Nanobody swaps against an actinomycete histidine phosphatase family protein

The target, a histidine phosphatase family protein from Actinomycetes: MSAPLTLLFVRHGQSEWNAAGLMQGQTDGIPLTGLGHAQAARAAEELAALRPGALLSSDLRRAVQTAEHCARATGLPVTTTPALREQAYGALEGRPSRELWDVVDWTDPHWAAEGGESLAELHGRVAAYLAHLCAEPPAAVIGLVTHGDTIRAARAVVAGLGPDALPVVTPPNGSVTRLEVVP

The starting nanobody: EVQLQASGGGFVQPGGSLRLSCAASGSTISLKNVGWFRQAPGKEREFVSAIVGKGGPTSYYADSVKGRFTISRDNSKNTVYLQMNSLRAEDTATYYCAPFLASFDYDSEDYWGQGTQVTVSS

The predicted pose of the binder on its target:
């Protein structure tokens, strides 16, 4: 049946809204900072050393800019998809994260901001996309440029855990997370 | 603006114990969700532990500290504690506490405050 699949998740480099402490969600048009570009270049070198055969990315600008670094380092074309977007935070997007400390219910997988996604919805979207990749893998080793909460969801999905069990820690900007999926 | 202050650091020998405290500075806010992080010289800041939820809190730990560290909250003192037992040289770091937001990016230096130094030396 299907061969084992290696997923190499890259969290985009620091964006201007990371540095400003603003909730991003699916807001587009936010570029990487200078530090973000340096982080993306380092991540791209780490990714290339693992020899991926395909490179997929969220279609949000901060992810695309990071994926461009990865494309240069690997020689692979970038395929973008909205399935790899960050958790949508709807009406909370653009607000200072520090003001939302008591508003966001991090413990309820069904809580969602107006116009946003819950953790359960994020988990389901990621699960569907990973199932698609397992059914029609573009390569045995895949680079996936994406976002912090999306990687948290992916870790839960691969571990067979529900949306109430996402890892509580977001990986650093520019990090590479390796997950193995055995069909 | 929320600023949390970590305290209680010091010098200990391997195998020793310390208890760190985290309290809100000049604020009456509830310490509903608090995370502990640490940074050793030349390394990136890393997650240590978090306590999440007010009524029936859930505690989380990095693998490197599970079984040795215990996070707790005293609501009457509005203070979160990190009890560190069986300390090792690799636990040497500046320890920080901050509001814990799973999706929050901890890139701004203004977010972290001063921290408290823990030094474990044989």
């Amino acid at each position: 049946m299907s061969a084992p699949l290696t997923l190499l998740f890259v969290r985009h480099g620091q964006s201007e809204w990371n540095a400003a402490g603003l909730m991003q969600g699916q807001t587009d048009g936010i570029p990487l900072t200078g530090l973000g570009h340096a982080q993306a270049a380092r991540a791209a070198e780490e990714l290339a050393a693992l020899r991926p055969g395909a490179l997929l990315s969220s279609d949000l600008r901060r992810a695309v800019q990071t994926a461009e670094h990865c494309a240069r380092a690997t020689g692979l074309p970038v395929t973008t998809t909205p399935a790899l977007r960050e958790q949508a935070y709807g009406a909370l997007e653009g607000r200072p994260s520090r003001e939302l400390w008591d508003v966001v219910d991090w413990t309820d997988p069904h809580w969602a901001a107006e116009g946003g996604e819950s953790l359960a919805e994020l988990h389901g979207r990621v699960a569907a996309y990973l199932a698609h990749l397992c059914a029609e893998p573009p390569a045995a080793v895949i680079g996936l440029v994406t976002h912090g909460d999306t990687i948290r969801a992916a870790r839960a999905v691969v571990a067979g855990l529900g949306p109430d069990a996402l890892p509580v820690v977001t990986p650093p900007n520019g990090s590479v997370t390796r997950l193995e999926v055995v069909p | 603006e929320v600023q949390l202050q970590a305290s209680g650091g010091g010098f200990v020998q391997p195998g020793g114990s310390l208890r760190l405290s985290c309290a809100a500075s000049g604020s009456t806010i509830s310490l509903k969700n608090v995370g502990w992080f640490r940074q050793a010289p030349g390394k990136e800041r890393e997650f240590v532990s978090a306590i999440v939820g007010k009524g029936g809190p859930t505690s989380y730990y990095a693998d490197s500290v599970k079984g040795r560290f215990t996070i707790s909250r005293d609501n009457s003192k509005n203070t979160v504690y990190l009890q560190m037992n069986s300390l090792r040289a690799e636990d040497t770091a500046t320890y920080y506490c901050a509001p814990f937001l799973a999706s929050f990016d901890y890139d701004s230096e203004d977010y972290w405050g001063q921290g408290t130094q823990v030094t474990v030396s044989s």

The site combines exposed hydrophobic residues with a polar patch. Target Trp101 meets binder Val2, Ile29, Pro99 and Leu101, with target Trp106 nearby, while target Val168 meets binder Phe47, Tyr60, Phe100 and Ala102. In the polar patch, binder Asp105 and Asp107 of CDR3 reach target Arg11, Gln14 and Asn18. Numbering runs sequentially along each chain and follows no antibody scheme.

Every structure here, and every verdict on whether a swap strengthens, weakens or maintains binding, comes from computation rather than measurement. Each mutant is built on the running best and compared with it, and swaps always refer to the binder.

The Lys54Arg/Phe100Pro/Tyr106Pro mutant underperforms the starting design in silico. Of the original residues, only Phe100 has a steady contact, against target Val168. The mutant cannot be placed reliably on the target, so its contacts are unknown. Two new prolines may restrict CDR3 too much, but the swaps cannot be judged separately.

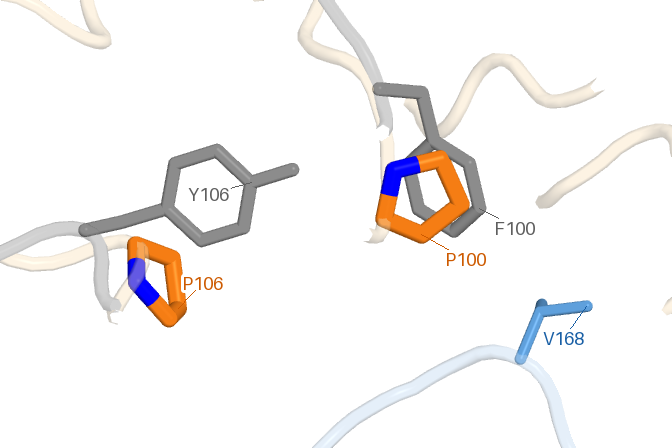
Phe100Pro and Tyr106Pro with target Val168, showing old side chains in gray, new ones in orange and the target in blue. Only one of the repeated predictions is pictured each time, with dashes for its possible hydrogen bonds; the description keeps to bonds found in a majority of the models.

With Gly55Lys/Leu101Gly/Asp110Asn, the modelled interaction gets much weaker. Binder Leu101 had rested against target Trp101 and Trp106, whereas the other two positions had no lasting partner. Glycine removes that hydrophobic side chain, but with no trustworthy model of the complex, the loss cannot be assigned to one swap.

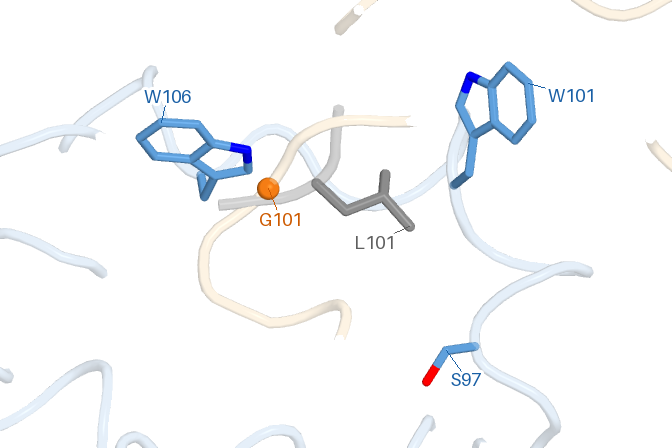
Leu101Gly beside target Ser97, Trp101 and Trp106.

Gly53Asn, in CDR2, is expected to enhance affinity and becomes the running best. The glycine made no steady contact, and the asparagine only grazes target Thr107. Its neighbor, binder Lys54, gains a hydrogen bond to the backbone of target Asp164. The benefit may therefore be indirect, with a less flexible residue settling the loop in a useful shape.

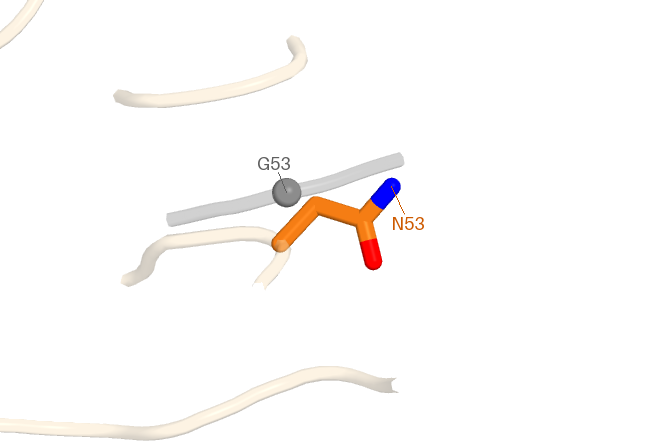
Gly53Asn, with no target residue near enough to draw.

Phe100Pro on its own weakens the modelled interaction. In the running best, this CDR3 phenylalanine lies against target Trp106 and Val168, and its backbone hydrogen bonds to that tryptophan. Proline keeps only a glancing contact with Val168, and the binder moves. New contacts from binder Ala102 to target Thr170 and from binder Asp105 to target Gln24 apparently do not repay the lost aromatic packing.

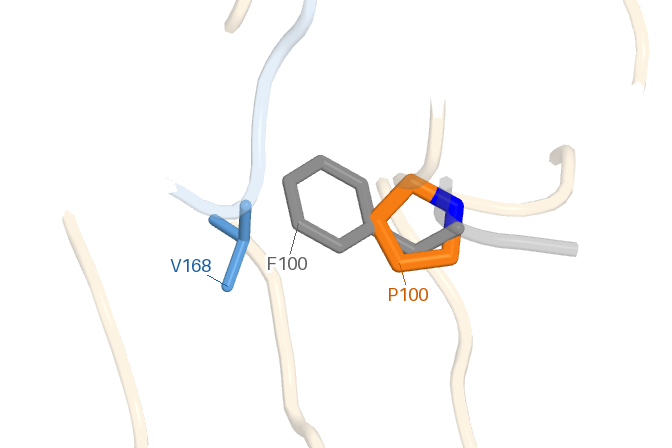
Phe100Pro near target Val168, with the old binder superimposed on the new pose.

Pro99Trp/Ser103Tyr/Tyr111Trp is expected to reduce affinity. Position 99 still meets target Trp101, and position 111 now rests on target Ser97 and Arg98. Binder Ser103, however, trades hydrogen bonds to target Tyr89 and Asp149 for ring packing against target Tyr89 and Val104, and binder Val2 leaves target Trp101. The added bulk seems a poor exchange for those contacts.

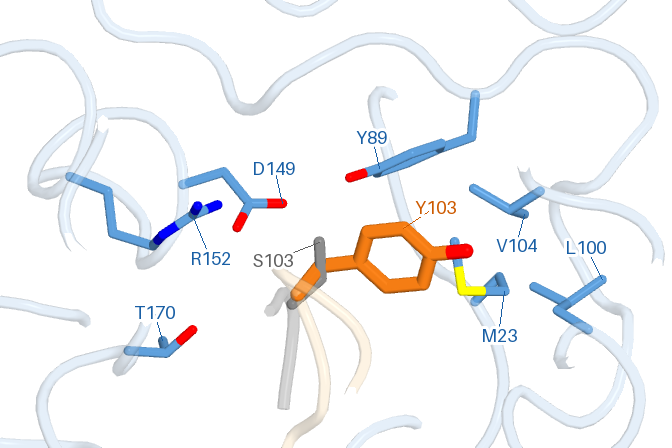
Ser103Tyr among target residues including Tyr89, Val104 and Asp149.

Lys54Arg/Ala102Phe/Tyr106Pro underperforms in silico. Arginine keeps the lysine's contacts with target Thr107 and Asp164, and binder position 106 remains without a partner. Where Ala102 leaned on target Trp106, phenylalanine also reaches target Thr107, Arg152 and Val168. The binder shifts, and its Leu4 replaces Val2 against target Trp101. These contacts do not explain the decline.

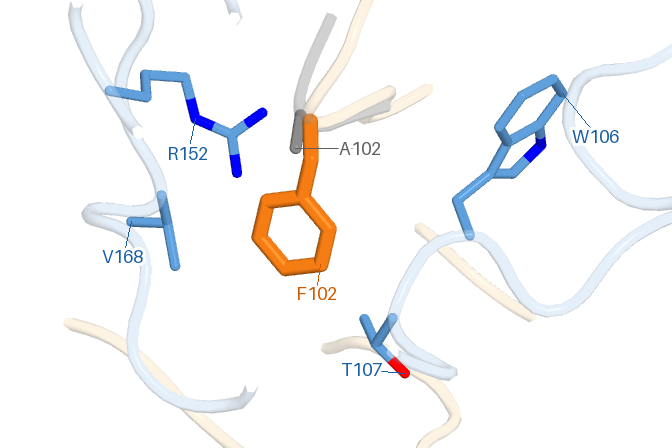
Ala102Phe with target Trp106, Thr107, Arg152 and Val168.

For Lys54Arg/Tyr106Pro, the modelled interaction also gets weaker, so the previous decline does not require the phenylalanine. Binder Arg54 now hydrogen bonds to the backbone of target Leu166 instead of Asp164 and sits near the positive charge of target Arg152. The new proline just brushes target Thr170. Charge repulsion or a constrained CDR3 could contribute, but the pair does not separate them.

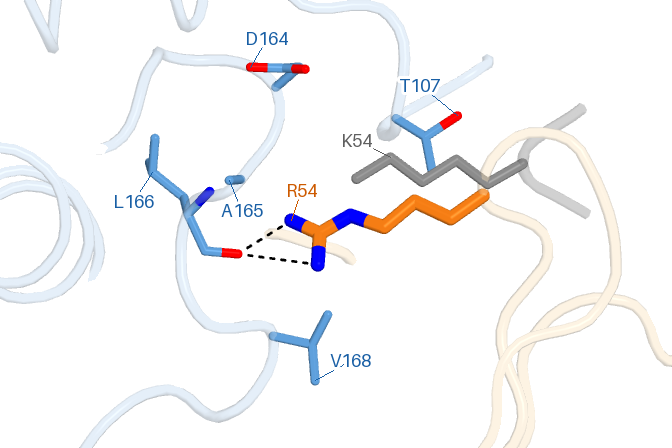
Lys54Arg with target Thr107, Asp164, Ala165, Leu166 and Val168.

Ala102Trp/Ser103Gln leaves predicted affinity about unchanged and is not kept. The tryptophan retains alanine's backbone hydrogen bond to target Thr170 and spreads over target Thr107, Arg152 and Val168. Glutamine gives up serine's bonds to target Tyr89 and Asp149, instead lying against target Tyr89 and Trp106 and bonding to the latter's backbone. Gains and losses may roughly cancel.

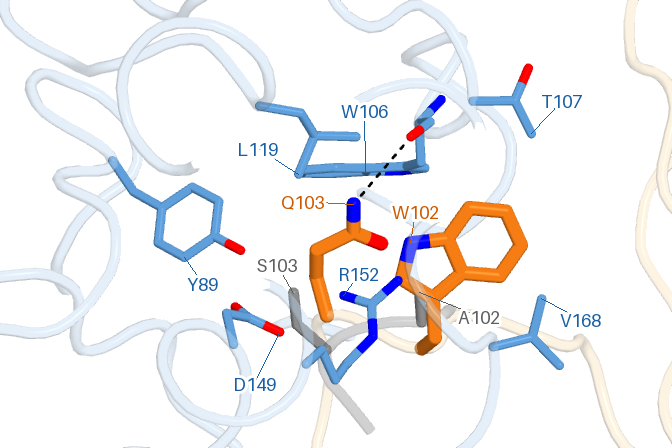
Ala102Trp and Ser103Gln with target residues including Tyr89, Trp106, Asp149 and Arg152.

Lys54Arg/Gly55Lys/Leu101Gly outperforms the running best in silico, and all three swaps are carried forward. Binder Lys55 forms a salt bridge with target Asp164 where glycine offered nothing, and Arg54 again bonds to the backbone of target Leu166. Binder Ala102 gains contact with target Arg152. The costs are the leucine's packing on both target tryptophans and the salt bridge from binder Asp105 to target Arg11. The new charge pair and a more pliable CDR3 are plausible causes, though neither is isolated. Each of these swaps appeared earlier in a losing mutant, so the accompanying swaps matter.

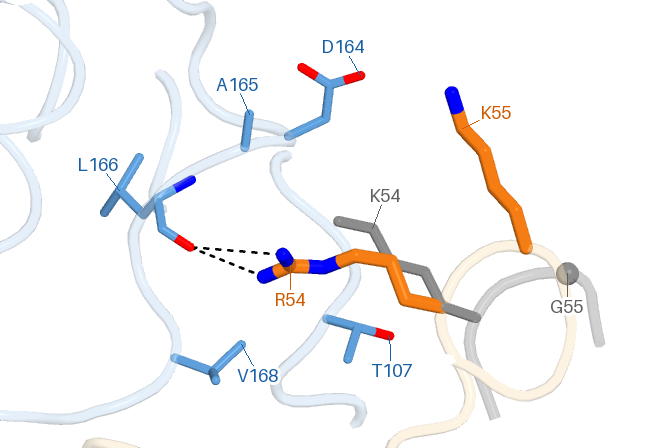
Lys54Arg and Gly55Lys with target residues including Thr107, Asp164 and Leu166.

Ala102Glu/Phe104Ser/Asp105Ala is expected to reduce affinity. Binder Phe104 had covered target Ser97 and Trp101, whereas serine bonds to target Asp149. Alanine at 105 loses the hydrogen bond to target Asn18 and meets target Met23 and Ser97 as the binder repositions. The glutamate bonds to target Arg152 through its backbone, without forming a salt bridge. Losing both an aromatic contact and a polar anchor may outweigh the replacements.

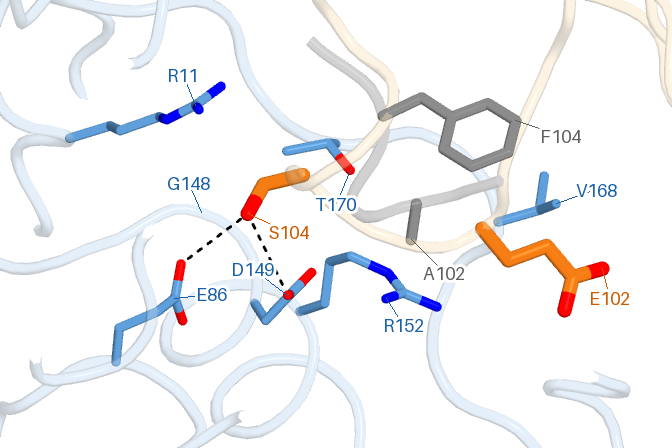
Ala102Glu and Phe104Ser with target residues including Asp149, Arg152 and Val168.

Ala102Phe alone makes the modelled interaction weaker. The ring adds target Thr107 and Val168 to alanine's contact with target Arg152, but the backbone hydrogen bond moves from target Thr170 to Arg152, and binder Asp105 no longer nestles against target Asn18. In this loop arrangement, fitting the ring may disturb its neighbors.

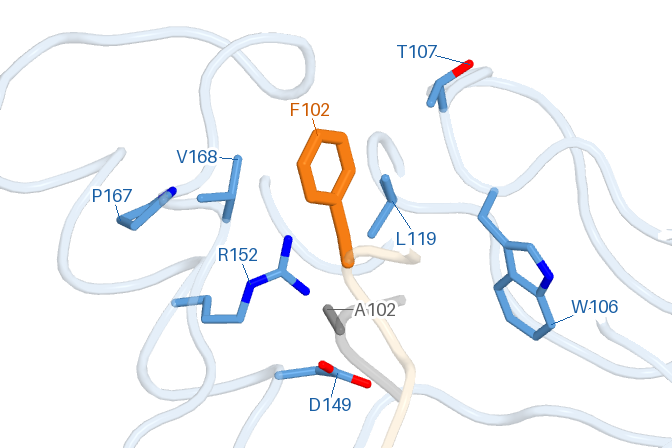
Ala102Phe amid target residues including Thr107, Arg152 and Val168.

Arg54Tyr/Tyr111Arg underperforms by a wide margin in silico. Binder Arg54 had engaged target Thr107 and Leu166, and Tyr111 had lain against target Arg98 and Trp101. No dependable pose emerges for the mutant. Placing arginine beside target Arg98 could be repulsive, and the CDR2 contacts may suffer too, but both explanations are inferences.

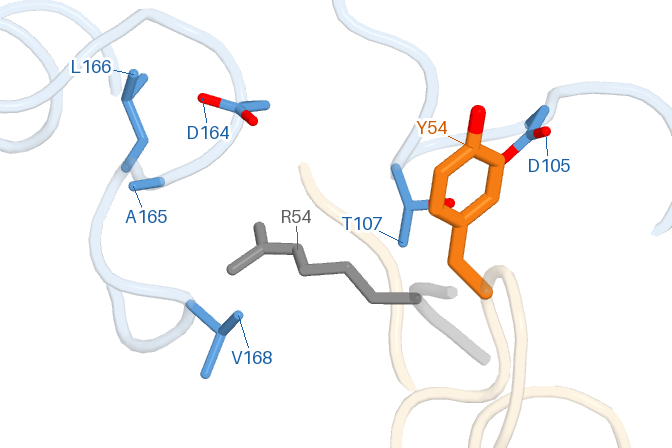
Arg54Tyr overlaid on the earlier design's pose, near target Thr107, Asp164 and Leu166.

With Phe100Pro/Ala102Phe, the modelled interaction gets stronger, and this mutant becomes the running best. The binder settles differently. Position 100 leaves target Val168 to sit against target Trp106, with a backbone hydrogen bond to it. Position 102 leaves target Arg152 and Thr170, and its ring meets target Trp101 and Val104. Between them, binder Gly101 pairs backbone to backbone with target Val168. Binder Asp110 also gains a backbone bond to target Arg98, while binder Ser103 loses target Tyr89 and binder Phe104 loses target Trp101.

Each swap underperformed alone, although the proline was tried before Gly101 and the latest CDR2 swaps were present. A reasonable reading is that proline and glycine together reshape the loop and direct the ring toward a more suitable hydrophobic patch.

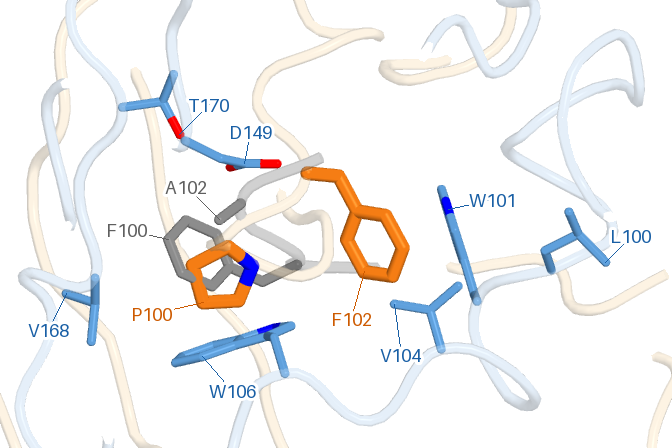
Phe100Pro and Ala102Phe with target residues including Trp101, Val104, Trp106 and Val168.

Gly101Val/Phe102Val is expected to reduce affinity. Valine at 101 touches target Trp106 and Arg152 but lacks glycine's backbone bond to target Val168. Valine at 102 finds no steady partner in place of target Trp101 and Val104, and binder Pro100 loses its hydrogen bond. Branched valines probably suit neither the loop's shape nor the reach needed at 102.

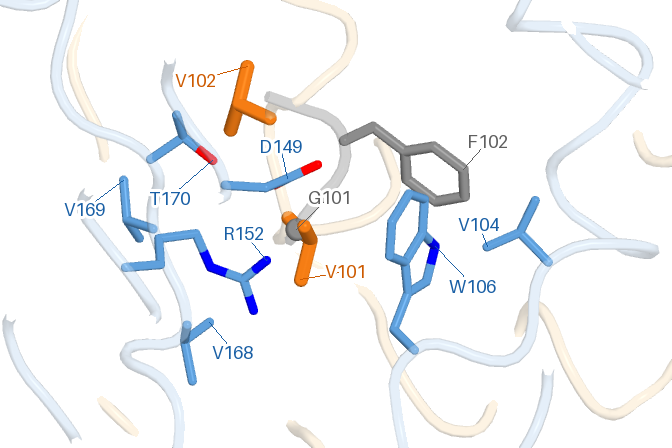
Gly101Val and Phe102Val with target residues including Val104, Trp106, Arg152 and Val168.

Ser103Ala/Asp107Ile/Ser108Val greatly weakens the modelled interaction. The hydrogen bonds from binder Ser103 to target Asp149 and from binder Asp107 to target Gln14 disappear, as does the faint contact of Ser108 with target Asn18 through Gly21. The binder moves, and its Arg54, Pro100 and Asp110 also lose contacts. These nonpolar side chains cannot hydrogen bond, which suggests the polar ones help hold the wider interface in register.

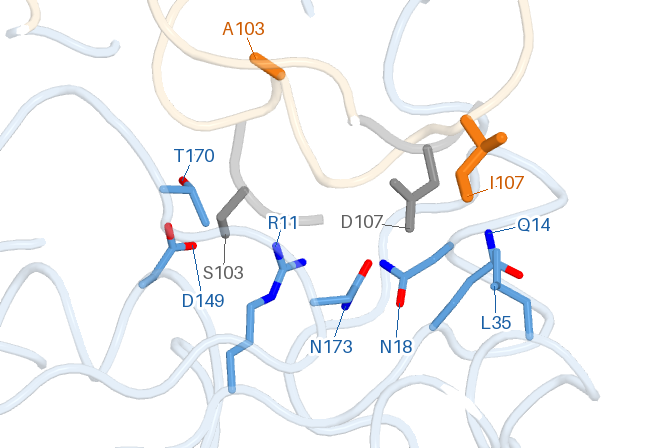
Ser103Ala and Asp107Ile with target residues including Gln14, Asn18 and Asp149.

The Ser103Arg/Tyr111Asp mutant underperforms in silico. Although arginine could in principle pair with target Asp149, it lies against target Trp106, and serine's hydrogen bond is lost. Aspartate gives up the tyrosine's packing on target Trp101 and only skims target Ser97 and Arg98. The pose changes and binder Pro100 loses its hydrogen bond, so either swap could be responsible.

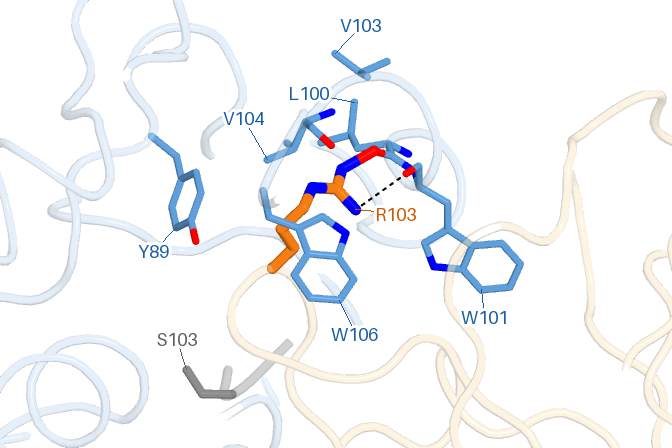
Ser103Arg near target Tyr89, Val104 and Trp106, with the old binder superimposed on the new pose.

Arg54Gly/Ser103Asn/Phe104Leu is expected to reduce affinity sharply. Glycine removes a side chain at a position that engaged target Thr107, Ala165 and Leu166, and asparagine replaces the serine bonded to target Asp149. Binder Phe104 had only marginal contact with target Arg11 and Asn18. The first two swaps look the likelier causes, but the mutant's placement is too uncertain to tell.

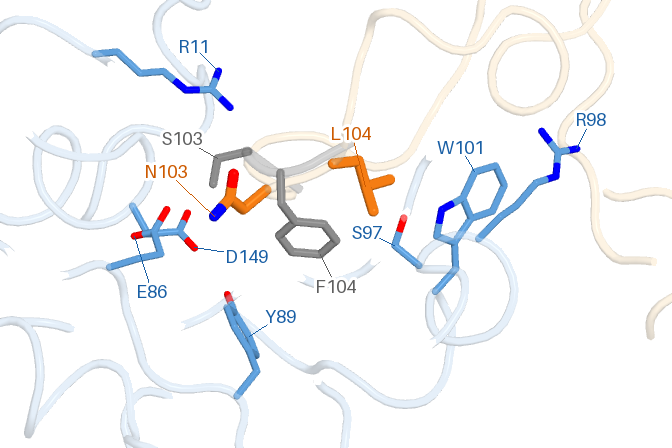
Ser103Asn and Phe104Leu overlaid on the earlier design's pose, with target residues including Arg11, Tyr89 and Asp149.

The best design overall carries Gly53Asn/Lys54Arg/Gly55Lys/Phe100Pro/Leu101Gly/Ala102Phe: EVQLQASGGGFVQPGGSLRLSCAASGSTISLKNVGWFRQAPGKEREFVSAIVNRKGPTSYYADSVKGRFTISRDNSKNTVYLQMNSLRAEDTATYYCAPPGFSFDYDSEDYWGQGTQVTVSS

It far outperforms the starting design in silico, and its interface is predicted with moderate confidence.

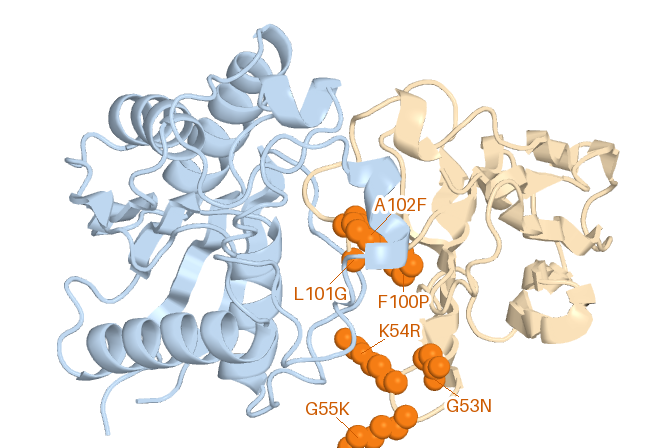
The whole final complex, with the target in pale blue, the binder in pale orange and side chains that differ from the start as orange spheres.

The predictions favor a binder that covers the target's hydrophobic residues with a well-shaped CDR3. Binder Leu4, Pro99, Phe102 and Tyr111 gather on target Trp101, binder Asn33, Val52 and Pro100 meet target Trp106, and the framework aromatics Phe47 and Tyr60 cover target Val169 and Val168. Proline at 100, glycine at 101 and phenylalanine at 102 are favored as a unit. Around them, the models prefer a small hydrogen-bonding residue at 103 for target Asp149 and retain aspartate at 107 for target Gln14. In CDR2 they favor asparagine at 53, with arginine at 54 reaching the backbone of target Leu166. Binder Lys55 accompanies these, though its salt bridge is not among the final contacts.

The predictions disfavor mutants that make the polar CDR3 positions hydrophobic, put a charge at 111 or proline at 106, or replace Arg54 with tyrosine or glycine, though all of this evidence comes from combined swaps. Extra bulk alone brings no predicted gain: a large ring at 102 is favored only in the loop arrangement that brings it to target Trp101 and Val104.